A Helical Minibinder Against a PAS Fold-4 Domain

A tyrosine on one of the target's helices stood out at this site, offering both a broad ring and a hydroxyl group. Beside it lay proline-rich loops and several acidic side chains. The target was a PAS fold-4 domain-containing protein from Alphaproteobacteria, and the binder was a 69-residue miniprotein that approached it with two helices. All structures here were generated by computer, and every effect on binding was predicted from them rather than measured.

Target sequence: MRAEFQKSLETCDEAVLILEPGPGLHIVDLSEVYAQATLIERSAVAGELIFDVFPDNPADPTADGVSNLYASLRRAAETGQADAMAVQRYDVRGPDGVFVEKFWSPINTPVFDEGGHLAYIVHRVQDVTGRMRPHSLSAERPAASLAG

Starting binder sequence: MSIFEVMDIYIILLNKARQKLRKELEEEAKENGIDPEELRKIFKEKWEIIMKILSKFFQLLIFFYKNFQ

That tyrosine, Tyr70, met Phe4, Met7, Asp8 and Ile11 of the binder's first helix. The second helix ran past the target's Pro58, Asp52 and Leu49. Each variant was made from the running best, initially the starting design, and all replacements were in the binder.

1. M51Q/Q59R altered the second helix, where Met51 had rested on the target's Pro55, and Gln59 had touched Leu49 and hydrogen-bonded to Asp52. Set against the starting design, the variant showed superior predicted binding and became the running best. Gln51 made only glancing contacts, while Arg59 kept Leu49 and formed salt bridges with the target's Glu48 and Asp52. A positive charge plausibly suited this acidic patch, although the two replacements were not separated.

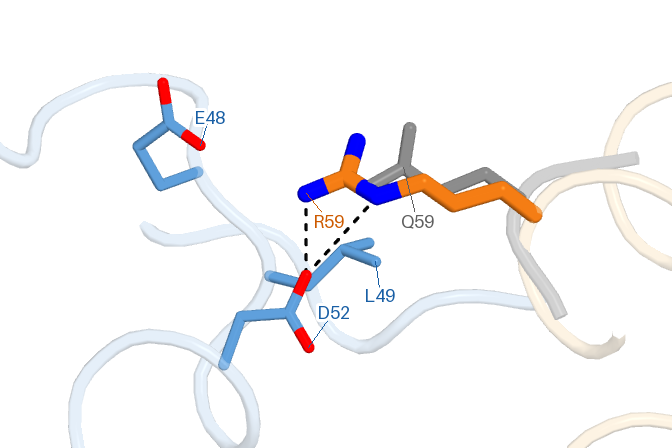
Q59R beside the target's Glu48, Leu49 and Asp52, with the old side chain gray, the new one orange and target residues blue. Here and below, any dashes link polar atoms that lie close in one sampled model; the discussion ignores those that don't recur across predictions.

2. F43S/R59S replaced Phe43, which lay on the target's Pro61, and Arg59, which paired with the acidic patch. The modelled hold on the target became much looser. Ser43 hydrogen-bonded to the backbone of Pro58 and the binder's Arg40 reached Ala59, but Ser59 had no lasting partner. Two small serines probably could not make up for an aromatic surface and the salt bridges.

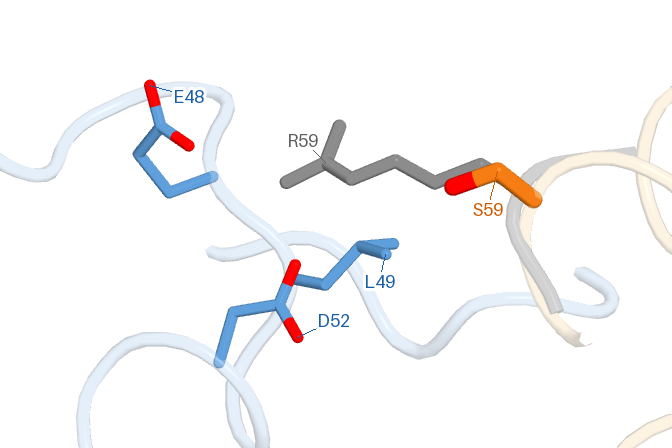
R59S with the target's Glu48, Leu49 and Asp52.

3. K44F/E48W put aromatic rings in place of the binder's Lys44, which touched the target's Pro58 and Ala59, and the binder's Glu48, which also touched Pro58. Predicted affinity turned out lower. Phe44 kept both contacts, but Trp48 left Pro58 and only grazed the target's Arg93. The binder's Arg22 also lost a hydrogen bond to the Pro61 backbone. The added bulk may have fitted this loop poorly.

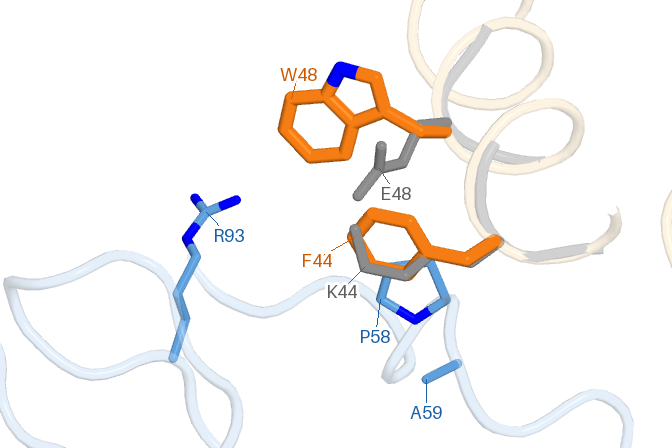
K44F/E48W with the target's Pro58, Ala59 and Arg93.

4. W47L/R59Q shrank Trp47, which sat against the target's Pro58, and restored glutamine in place of the salt-bridging Arg59. All told, the variant was predicted to bind far more weakly. Leu47 still reached Pro58, and Gln59 touched Leu49 and hydrogen-bonded to Asp52. Losing the charge was a likely cause, though leucine may have contributed.

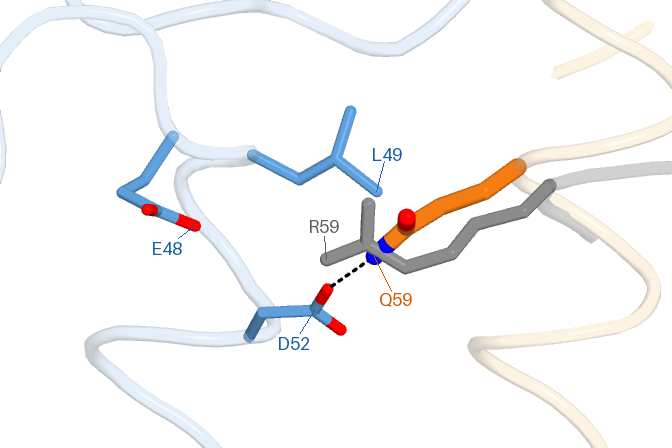
R59Q with the target's Glu48, Leu49 and Asp52.

5. N15Q/R40Q changed Asn15, hydrogen-bonded to the target's Ser67, and Arg40, which brushed Ala59. The pair was predicted to be detrimental to binding. Gln15 touched Ser67 without the hydrogen bond, Gln40 bonded to the Ala59 backbone, and the binder's Phe4 lost contact with Arg74. Glutamine may have been too long for position 15, but its effect was not isolated.

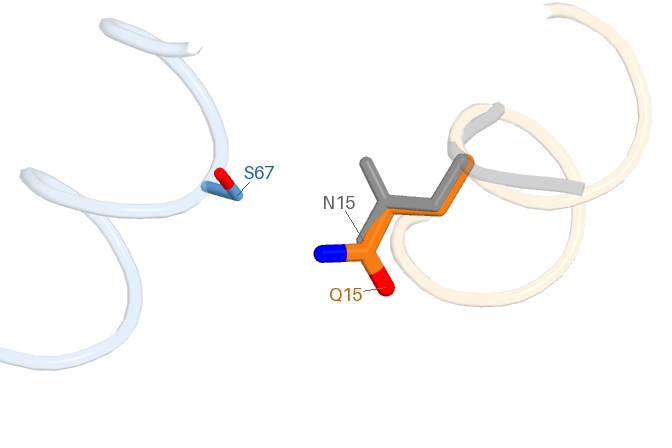
N15Q with the target's Ser67.

6. M7R/R22V involved Met7, nestled among the target's Gly24, Leu25, Phe51 and Tyr70, and Arg22, which lay against Pro61 and bonded to its backbone. Against the running best, computed binding was far inferior. The complex could not be modelled reliably, so the new contacts were unknown. Burying a charge among nonpolar groups is costly, which made Arg7 a reasonable suspect, though Val22 could have shared the blame.

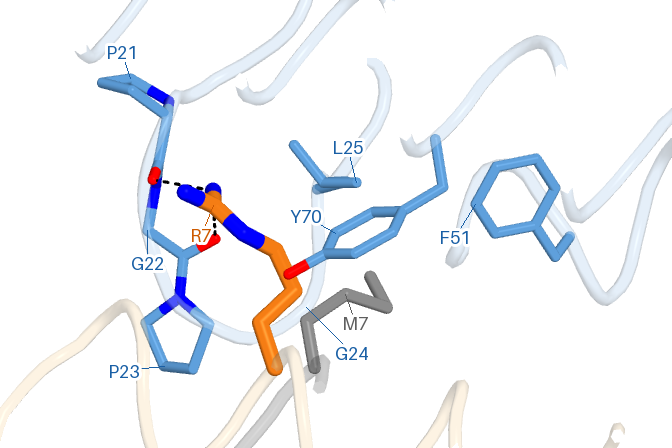
M7R with the target's Pro21 to Leu25, Phe51 and Tyr70.

7. D8N/R59Y removed two charges: Asp8 had hydrogen-bonded to the target's Tyr70 and paired with Arg74, and Arg59 had paired with Glu48 and Asp52. The predicted hold was looser. Asn8 kept its bond to Tyr70, and Tyr59 touched Leu49 and bonded to Asp52, but the salt bridges at both positions were gone. Neutral hydrogen bonds seemed an incomplete substitute at one or both.

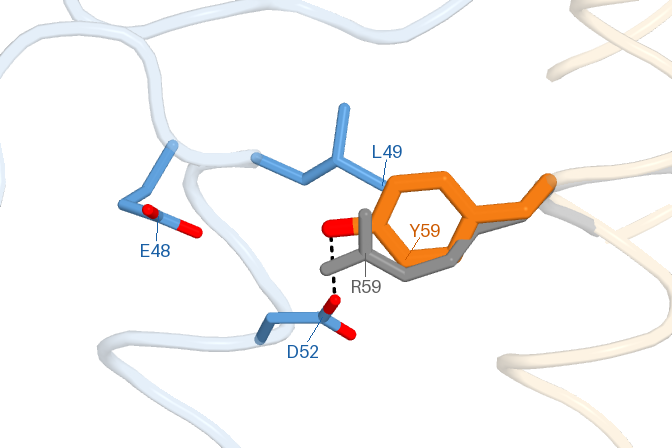
R59Y with the target's Glu48, Leu49 and Asp52.

8. E48I/Y65W replaced the binder's Glu48, on the target's Pro58, and Tyr65, on Pro23. Computed affinity was essentially unchanged, and neither replacement was kept. Ile48 and Trp65 met the same prolines as before, which suggested that these positions could supply their packing surface in more than one way.

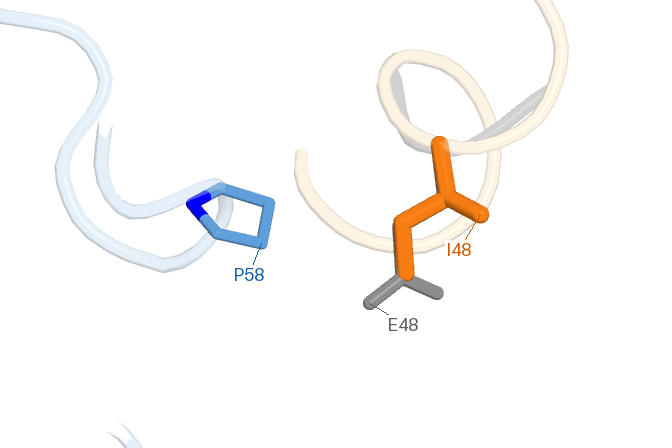
E48I with the target's Pro58.

9. W47M/K52E exchanged Trp47, against the target's Pro58, and reversed the charge of Lys52, which had no consistent partner. The variant was expected to bind more strongly and became the running best. Met47 stayed on Pro58, and Glu52 made no lasting contact. On the first helix, Ile11 traded the target's Phe51 for Val66 and Ser67, Leu14 gained Val66, and Arg18 lost bonds to the backbones of Asn57 and Asp60. Flexible methionine may have let the binder settle differently, but the contacts did not clearly explain the gain.

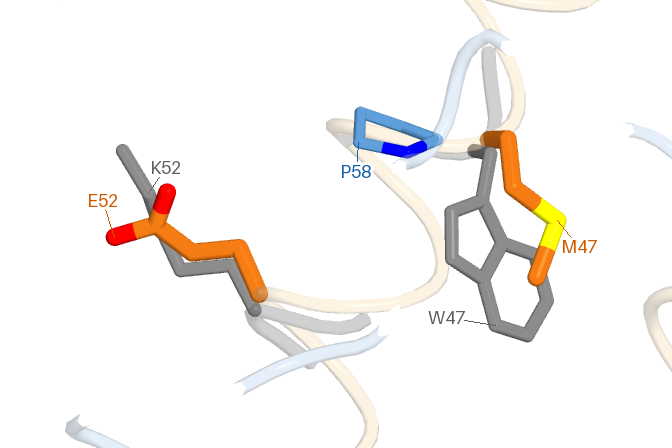
W47M/K52E, with the target's Pro58 drawn.

10. R18K/E26K changed Glu26, which had no regular target contact, and Arg18, which paired with the target's Asp56, touched Pro61 and bonded to the Ala63 backbone. The pair was about neutral for predicted binding and was not adopted. Lys18 kept the Asp56 and Ala63 interactions, and Lys26 stayed uninvolved. The binder's Tyr10 gained Phe51 while Ile11 lost Val66 and Ser67. Lysine apparently covered most of arginine's role.

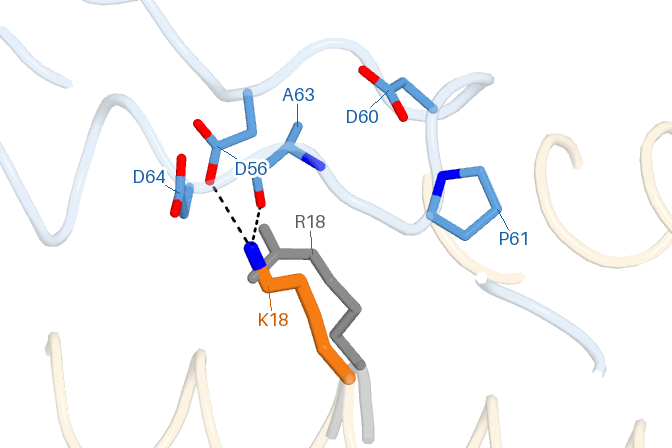
R18K with the target's Asp56, Asp60, Pro61, Ala63 and Asp64.

11. R18I/K44L put nonpolar side chains in place of Arg18, the partner of the target's Asp56, and Lys44, beside Pro58 and Ala59. Modelled binding proved far inferior to that of the running best, and no dependable pose emerged. Isoleucine could supply neither a charge nor a side-chain hydrogen bond to the loop, a plausible cause, although Leu44 could not be cleared.

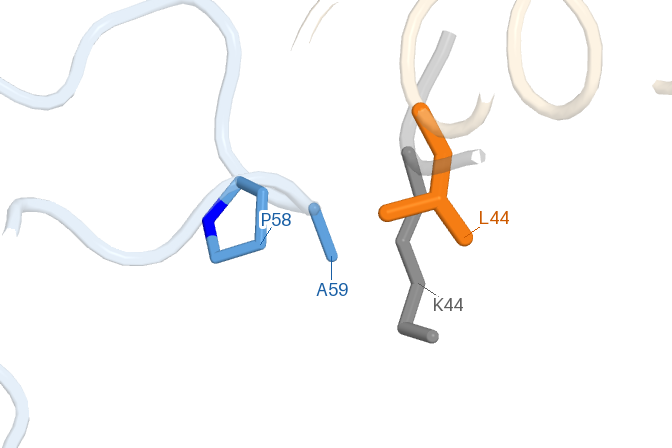
K44L with the target's Pro58 and Ala59.

12. Y10H/R18F replaced Tyr10, which lightly touched the target's Phe51 and Val66, and Arg18, with its links to Asp56, Pro61 and Ala63. The predicted hold was much looser, and the binder's placement was again uncertain. Two variants with a nonpolar residue 18 had now fared alike, pointing to that position, though each carried a second replacement.

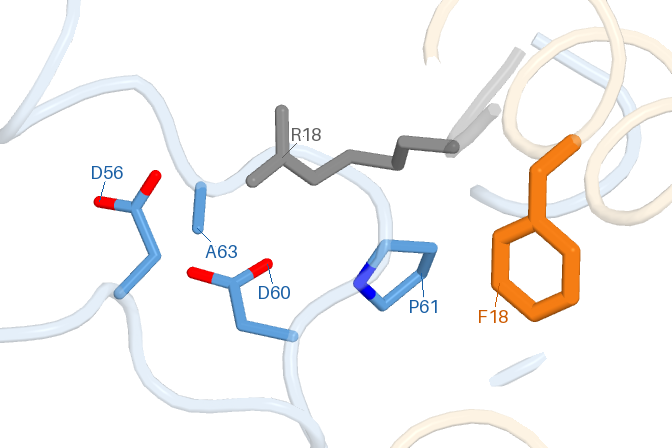
R18F, laid onto the earlier design's pose, with the target's Asp56, Asp60, Pro61 and Ala63.

13. V6P/E48I changed Val6, which touched the target's Pro23 from near the start of the first helix, and the binder's Glu48, on Pro58. Predicted affinity turned out higher, and this became the running best. Both contacts persisted, while the binder's Ile3 lost Pro21, Phe4 lost its packing on Tyr70, and Ile11 lost Val66. Contacts therefore did not account for the gain. Proline can suit a helix's first turn, and E48I had brought no benefit in variant 8, but Pro6 was never tested alone.

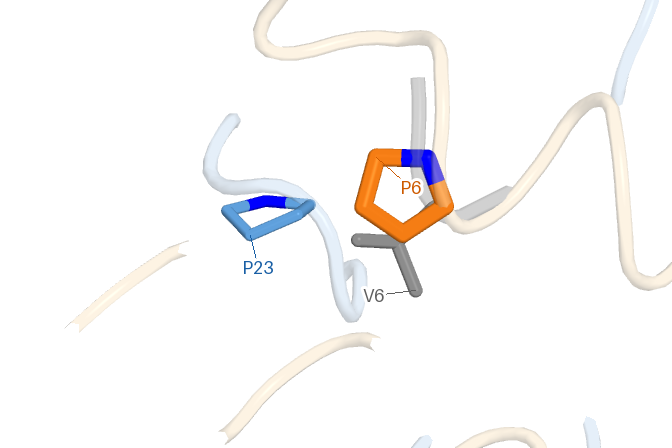
V6P with the target's Pro23.

14. R18K/K66L replaced Arg18, at the target's Asp56 loop, and Lys66, which skimmed His26. All told, the variant bound no differently in the predictions and was set aside. Lys18 held Asp56 and Ala63, Leu66 found no steady partner, and the binder's Met7 lost Gly24. The light contact at position 66 seemed dispensable.

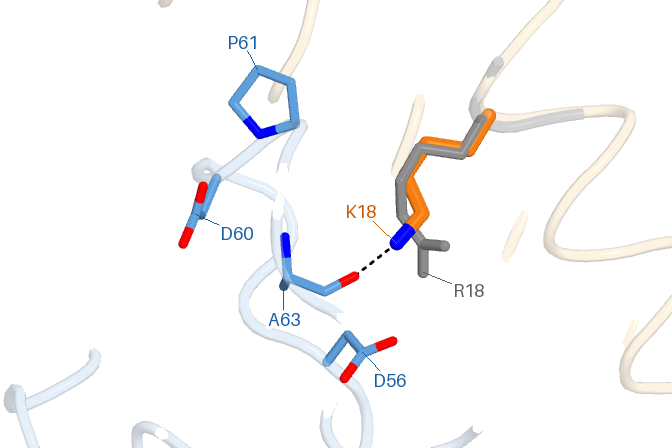
R18K with the target's Asp56, Asp60, Pro61 and Ala63.

15. L14H/S55H introduced histidines at Leu14, which brushed the target's Asp56 and Val66, and Ser55, which hydrogen-bonded to Asp52. The pair was predicted to be highly detrimental. His14 only grazed Asp56, and His55 pressed against Asp52 without the hydrogen bond. Among other shifts, the binder's Arg59 lost Leu49 and Arg18 lost Pro61. A ring may have crowded a space that suited serine, though His14 may also have mattered.

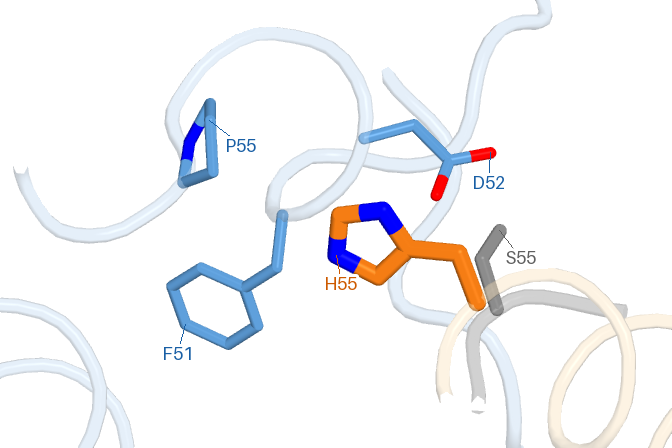
S55H with the target's Phe51, Asp52 and Pro55.

16. R18K/K46R swapped basic residues at Arg18, the partner of the target's Asp56, and Lys46, which had no stable target contact. Computed binding was indistinguishable from that of the running best, which stayed in place. Lys18 retained Asp56, Pro61 and Ala63, and Arg46 remained uninvolved, as fitted such conservative changes.

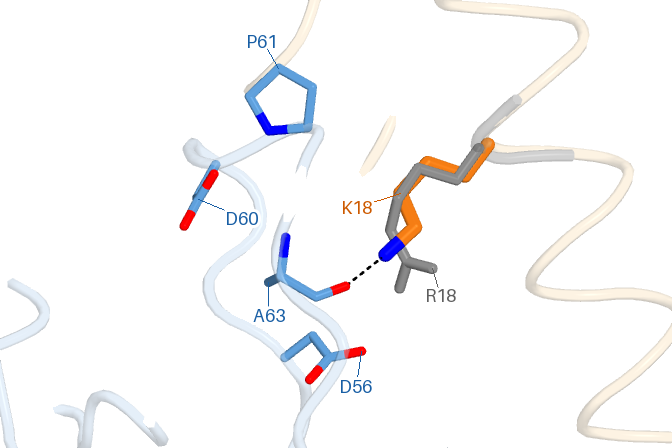
R18K among the target's Asp56, Asp60, Pro61 and Ala63.

17. F4L/S55E altered Phe4, which lay against the target's Arg74, Ala77 and Glu78 and made a backbone hydrogen bond to Tyr70, and Ser55, bonded to Asp52. The modelled hold became looser. Leu4 had no persistent contact, and Glu55 brought a negative charge close to Asp52. Lost packing and repulsion were both plausible causes, and new contacts by the binder's Leu14, Arg18 and Gln51 apparently did not compensate.

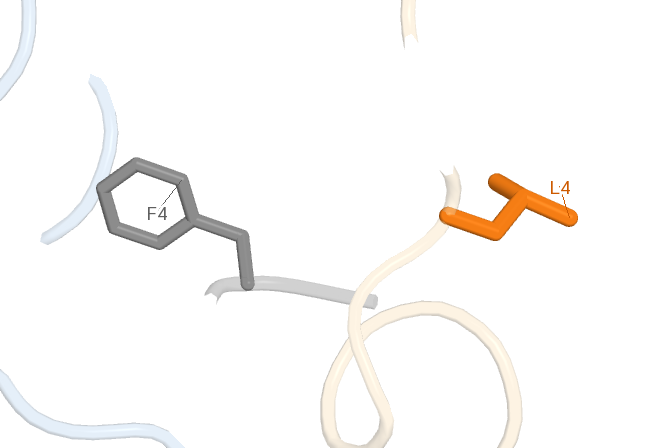
F4L, with the old binder laid onto the new pose and no target residue near enough to draw.

18. R18K/K44T replaced Arg18, paired with the target's Asp56, and Lys44, on Pro58 and Ala59. Predicted affinity stayed about the same, and the variant was not kept. Thr44 preserved both contacts. Lys18 held Pro61 and Ala63 but lacked the salt bridge, and the binder's Met7 lost Gly24. Reaching the loop with a hydrogen-bond donor may thus have mattered more than that particular ion pair.

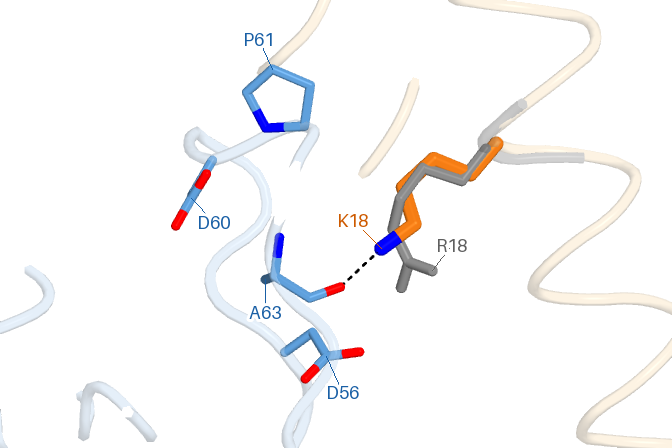
R18K near the target's Asp56, Asp60, Pro61 and Ala63.

19. N15V/R59K changed Asn15, hydrogen-bonded to the target's Ser67, and Arg59, paired with Glu48 and Asp52. The variant was predicted to bind no differently and was not adopted. Val15 only brushed Ser67, so that hydrogen bond appeared optional, and its loss alone was unlikely to explain variant 5. Lys59 kept Leu49 and the Asp52 salt bridge, which seemed sufficient without Glu48.

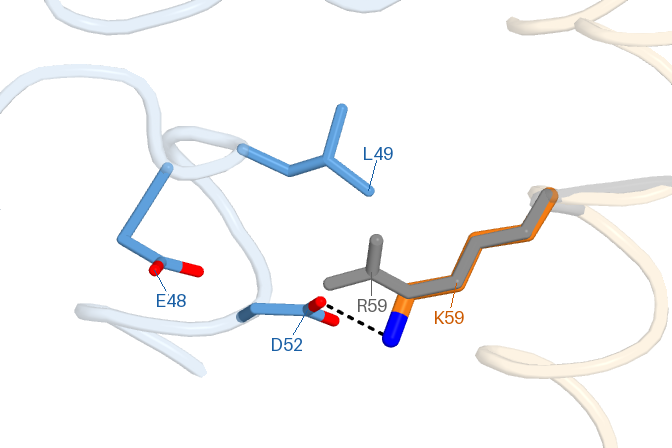
R59K with the target's Glu48, Leu49 and Asp52.

The best design overall was variant 13, carrying V6P/W47M/E48I/M51Q/K52E/Q59R. Its interface was modelled with confidence, and its predicted binding was far better than that of the starting design.

Final binder sequence: MSIFEPMDIYIILLNKARQKLRKELEEEAKENGIDPEELRKIFKEKMIIIQEILSKFFRLLIFFYKNFQ

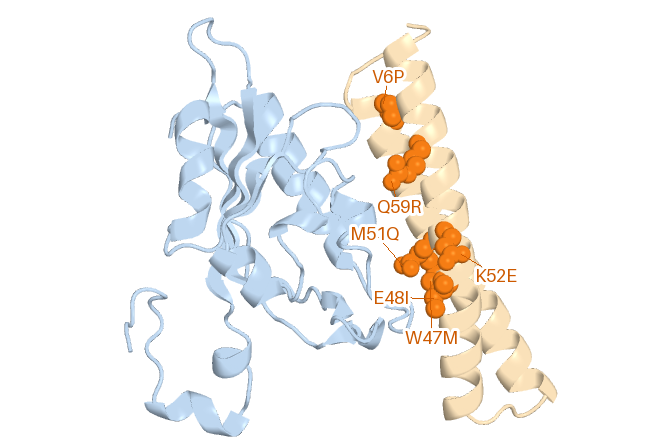
The final complex, with the target pale blue, the binder pale orange and side chains that differed from the start as orange spheres.

Since replacements came in pairs, the preferences of single positions remained inferences. The predictions favored a long, positive side chain at binder position 18, facing the target's Asp56 and Ala63 backbone, and another at 59, facing Asp52. Arginine or lysine served at both. Around the target's Tyr70, they favored aromatic Phe4, nonpolar Met7 and acidic Asp8, which paired with Arg74. Small, neutral Ser55 suited the space beside Asp52.

Along the target's prolines, the favored binder had Pro6 on Pro23, Phe43 on Pro61, and Met47 and Ile48 on Pro58. Its Phe58 and Ile62 covered Gly24 and Leu49 but were never varied. The predictions argued against nonpolar residues at binder position 18, uncharged ones at 59, a charge at 7, a bulky or acidic residue at 55, and large rings together at 44 and 48.